The target is a PIN domain nuclease from Capnocytophaga, and the sequence shown may be just one domain of the protein. The site is largely helical and mixes charged side chains with hydrophobic patches. The binder is an antibody Fv, numbered sequentially along each chain. All structures and binding effects here come from computation, not from experiment.

Target sequence: MIVIADSNIFFGSLIAPNGELASILKDKNMQFMAPDYIIEEVKDHLDTIKKKRKKDKTNRQILADLALLLKNITVVPLEDLSNKNIQKAFSIVKDIDEDDYPFIAMHLQYKHKIWSRDEDLIEGLTQKGYGHFFTSTEELKKHLYKKKK

Starting antibody: VH: DVQLQESGPSLVKPSQTLSLTCSVTGDLIIIDYRSWIRKFPGNRLEYMGYVFLRGITFYNPSLKSRISITRDTSKNQYYLDLNSVTTEDTATYYCANHIAKYWGQGTLVTVSA VL: DIVLTQSPATLSVTPGNSVSLSCRASQSIYKNLHWYQQKSHESPRLLIKYASKLLSGIPSRFSGSGSGTDFTLSINSVETEDFGMYFCQQNYSRLPTFGGGTKLEIK

At the start, the heavy chain covers target K43 and a hydrophobic stretch from L63 to V75. The light chain reaches I86, F90 and several acidic residues. Each mutant is compared with the baseline, the best design so far.

## Mutant 1: both chains

The edits are heavy-chain D27A, Y50K and L53Y, plus light-chain Y92F. D27 forms a salt bridge with target K43, Y50 grazes E79, L53 rests on L70 and V75, and Y92 contacts N83 and I86.

The combination is far inferior by the score. No reliable pose emerges, and no single edit can be blamed.

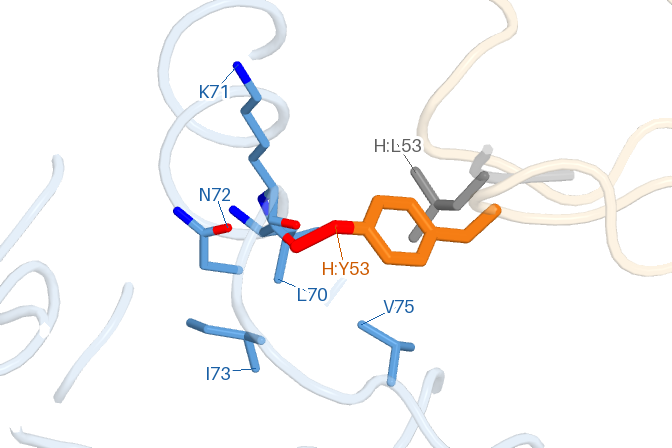
Heavy-chain L53Y near target L70 and V75, with the old side chain gray, the new one orange and target residues blue. Here and below, any dashes link polar atoms that lie close in one sampled model; the discussion ignores those that don't recur across predictions.

## Mutant 2: light-chain Y92R

Y92, in CDR-L3, hydrogen-bonds to target N83 and packs against N83 and I86.

Arginine is predicted to boost binding, and this mutant becomes the baseline. R92 keeps the N83 bond and adds hydrogen bonds to the backbone of L78 and L81. Its long side chain carries several donors suited to backbone carbonyls, which probably outweighs the packing lost here and elsewhere.

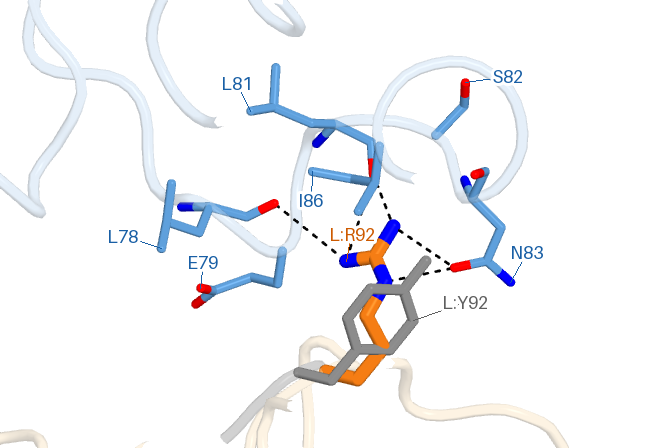
Light-chain Y92R with target L78, L81, N83 and I86.

## Mutant 3: heavy-chain D27Q

This edit replaces the CDR-H1 aspartate paired with target K43 by a longer, neutral amide.

It is predicted to be strongly deleterious, and the complex cannot be modelled with confidence. Losing the charge pair is a plausible cause.

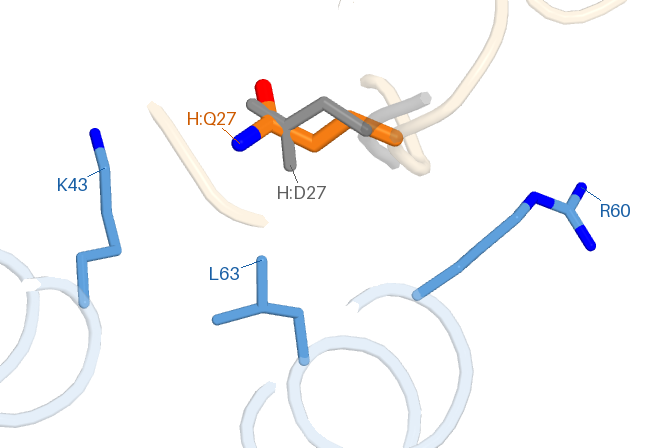
Heavy-chain D27Q with target K43, R60 and L63.

## Mutant 4: light-chain R92L

Leucine replaces the arginine that bonds to target N83 and the L78 and L81 backbone.

Predicted binding diminishes sharply. L92 only brushes E79, N83 and I86, and heavy-chain R54 loses its bond to the I73 backbone, although heavy-chain Y50 gains one to E79. With no donor in its side chain, leucine apparently cannot do arginine's job.

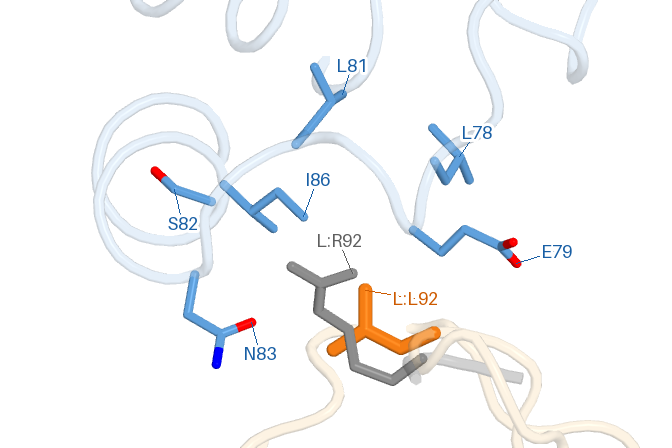
Light-chain R92L with target L78, L81, N83 and I86.

## Mutant 5: heavy-chain D27S

The aspartate facing target K43 now becomes a small, uncharged serine.

By the score, the mutant is inferior. S27 sits loosely by R60 and L63, and heavy-chain R54 loses backbone bonds to K71 and I73. Both neutral residues tested alone here fall short, suggesting that the negative charge matters.

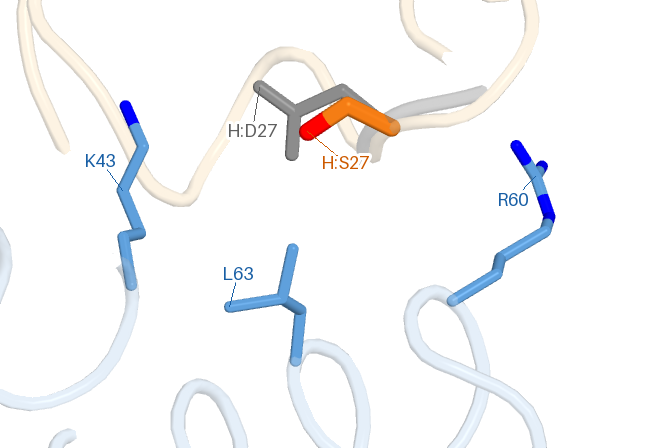
Heavy-chain D27S with target K43, R60 and L63.

## Mutant 6: CDR-H2 and CDR-L3

Heavy-chain L53R joins light-chain N91Q, R92N and R94K. In the baseline, L53 packs on target V75, N91 grazes E79, R92 bonds to L78, L81 and N83, and R94 pairs with D80.

Together they are predicted to diminish binding greatly. R53 contacts L70, Q91 stays marginal and K94 keeps the D80 salt bridge. N92 holds N83 but not the backbone, and heavy-chain R54 also loses backbone bonds. Asparagine may be too short, though the edits cannot be separated.

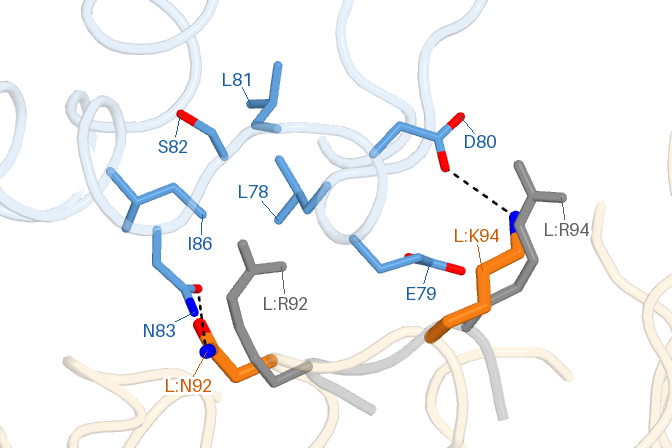
Light-chain R92N and R94K with target L78, D80, L81 and N83.

## Mutant 7: light-chain R94H

R94, in CDR-L3, forms a salt bridge with target D80.

The edit is predicted to be neutral, so the baseline stands. H94 hydrogen-bonds to D80 and packs against E79, which seems an even trade for the charge pair.

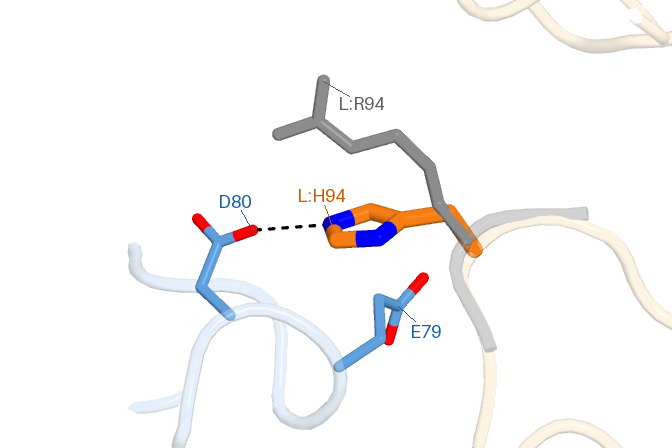
Light-chain R94H with target E79 and D80.

## Mutant 8: light-chain Y30F

In the baseline, this CDR-L1 tyrosine lies against target I86 and F90. The edit removes only its hydroxyl.

The result is far superior by the score and becomes the baseline. F30 keeps both contacts and adds Y101, while heavy-chain I31 regains L63. Light-chain K31 loses its salt bridge to E98. A ring with no hydroxyl to bury probably settles better into this hydrophobic patch.

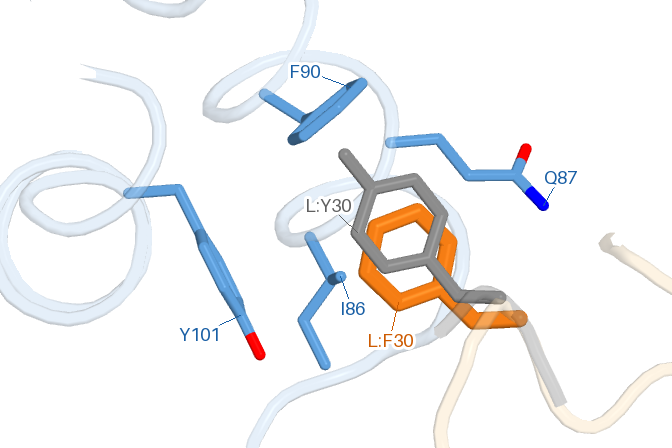
Light-chain Y30F with target I86, F90 and Y101.

## Mutant 9: CDR-H1, CDR-L1 and CDR-L3

The edits are heavy-chain I30S and light-chain K31R, N32S and R94K. I30 touches target A67, K31 packs on F90, N32 skims Y101, and R94 pairs with D80.

This set is predicted to be beneficial, and all four edits are carried forward. R31 keeps F90 and restores the E98 salt bridge, and heavy-chain D32 gains packing against K43. Neither serine makes a steady contact, and K94 only brushes E79 and D80. The restored bridge may help, but no mutant isolates it.

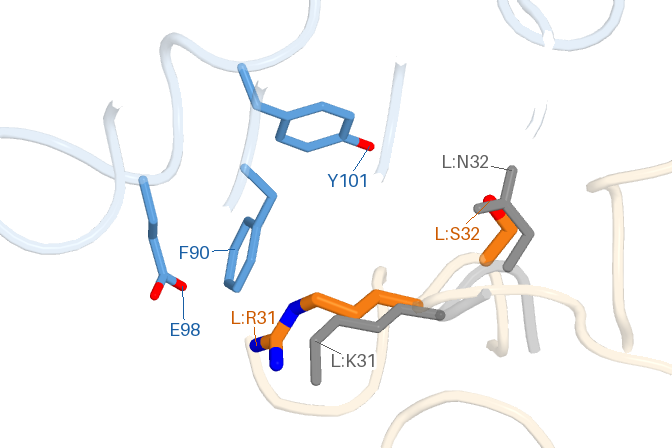
Light-chain K31R and N32S with target F90, E98 and Y101.

## Mutant 10: CDR-H1, CDR-H2 and CDR-L3

Heavy-chain I31R, D32N and Y50D come with light-chain R92W. I31 packs on target L63, A67 and L70, D32 pairs with K43, Y50 grazes E79, and R92 bonds to L78, L81 and N83.

The score places this mutant far below the baseline. The antibody adopts a different pose: heavy-chain R31 now bonds to L78, L81 and N83, while light-chain W92 lies on I39, L63, L66 and A67. N32 bonds to E79, and D50 has no steady partner. Arginine and the hydrophobic residue have traded sites, hinting that each patch selects its own chemistry.

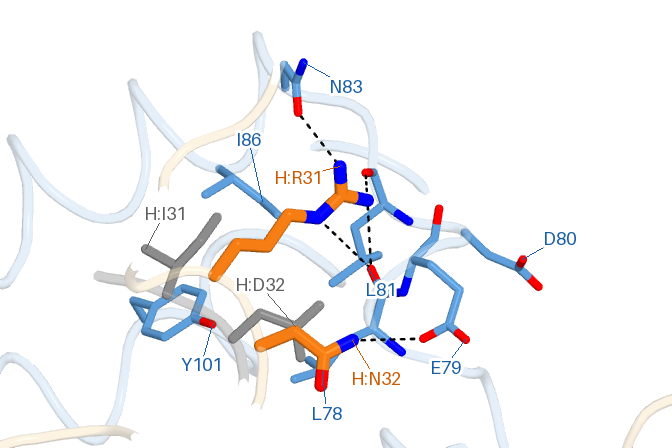
Heavy-chain I31R and D32N near target L78, E79, L81 and N83, with the old binder laid onto the new pose.

## Mutant 11: light-chain F30Y

This edit returns the hydroxyl to the ring that contacts target I86, F90 and Y101.

The reversal is predicted to be deleterious. Y30 keeps I86 but trades F90 and Y101 for polar N83 and Q87, consistent with the hydroxyl fitting poorly in the hydrophobic patch.

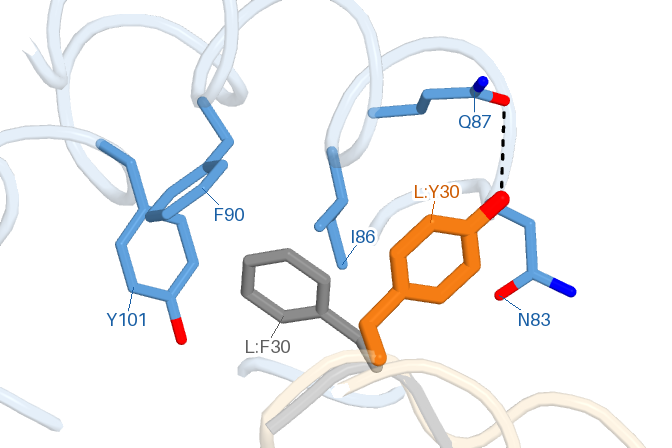
Light-chain F30Y with target N83, I86, Q87, F90 and Y101.

## Mutant 12: CDR-H1, CDR-H2 and CDR-L1

Heavy-chain L28I, I31H and F52L accompany light-chain F30Y. L28 packs on target L63 and A64, I31 on L63, A67 and L70, F52 on I39 and V75, and F30 on I86, F90 and Y101.

A large drop in binding is predicted. I28 has no steady contact, H31 keeps only A67, L52 just reaches P77, and Y30 again leaves F90 and Y101. F30Y is already unfavorable alone, and thinner heavy-chain packing probably adds to the cost.

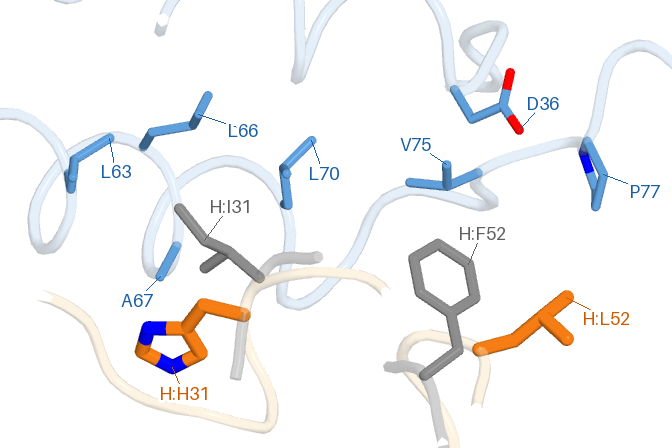
Heavy-chain I31H and F52L with target L63, A67, L70, V75 and P77.

## Mutant 13: heavy-chain Y33K

Y33, in CDR-H1, packs against target D36 and hydrogen-bonds to it.

The score is essentially unchanged, and tyrosine stays. K33 forms salt bridges with D36 and E79, but packing is lost here and at heavy-chain D32 and light-chain K49. The new charge pairs may merely offset those losses and the cost of shedding water.

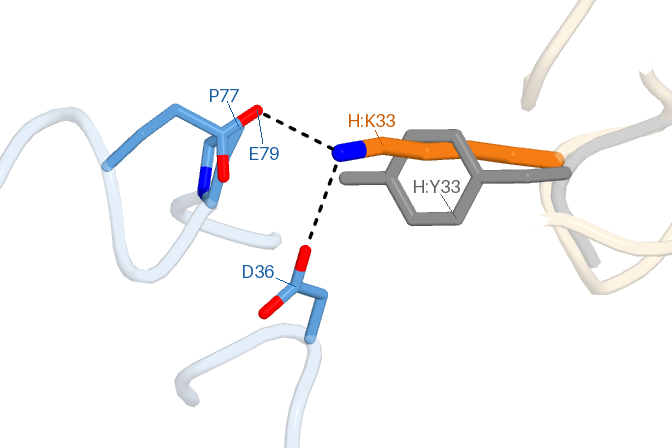
Heavy-chain Y33K with target D36 and E79.

## Mutant 14: heavy-chain I31W

Tryptophan replaces the isoleucine resting on target L63, A67 and L70.

The edit is predicted to diminish binding. W31 keeps those contacts and adds I39, K43 and L66, yet heavy-chain L28 loses L63 and D32 loses its packing on K43. The bulky ring may crowd its neighbors.

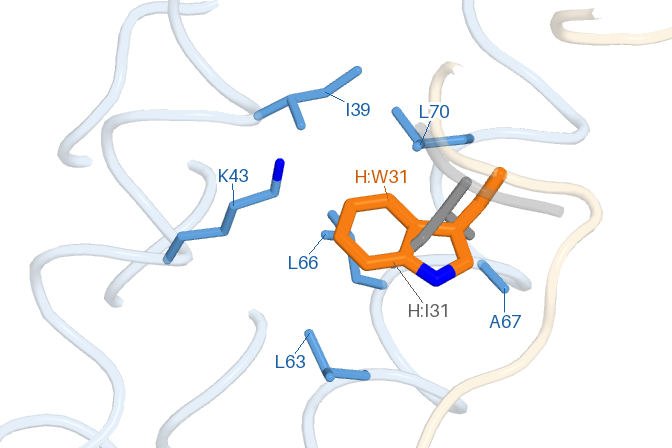
Heavy-chain I31W with target I39, K43, L63, L66, A67 and L70.

## The final design

The best design is mutant 9, which is far superior to the start by the score and has a confidently modelled interface. It carries heavy-chain I30S and light-chain Y30F, K31R, N32S, Y92R and R94K.

Final antibody: VH: DVQLQESGPSLVKPSQTLSLTCSVTGDLISIDYRSWIRKFPGNRLEYMGYVFLRGITFYNPSLKSRISITRDTSKNQYYLDLNSVTTEDTATYYCANHIAKYWGQGTLVTVSA VL: DIVLTQSPATLSVTPGNSVSLSCRASQSIFRSLHWYQQKSHESPRLLIKYASKLLSGIPSRFSGSGSGTDFTLSINSVETEDFGMYFCQQNRSKLPTFGGGTKLEIK

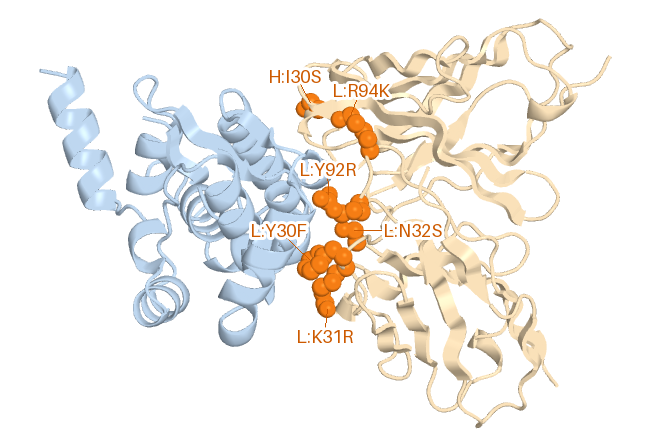
The final complex, with the target pale blue, the binder pale orange and side chains that differ from the start as orange spheres.

## What this target wants

On the light chain, the predictions favor phenylalanine at position 30, against target I86, F90 and Y101, and arginine at 92, bonding to N83 and the L78 and L81 backbone. On the heavy chain, they favor aspartate at 27, opposite K43, and isoleucine rather than tryptophan at 31, against L63, A67 and L70.

Other modelled contacts are not tested singly. Heavy-chain L28, F52 and L53 supply hydrophobic packing, D32 also pairs with K43, and R54 bonds to the target backbone. Light-chain R31, K49 and K53 meet acidic residues. Heavy-chain 33 tolerates lysine, and light-chain 94 tolerates histidine.

The predictions argue against neutralizing heavy-chain 27, adding a hydroxyl at light-chain 30 or putting leucine at light-chain 92. Extra contacts at one position do not ensure better predicted binding, especially when other residues lose theirs.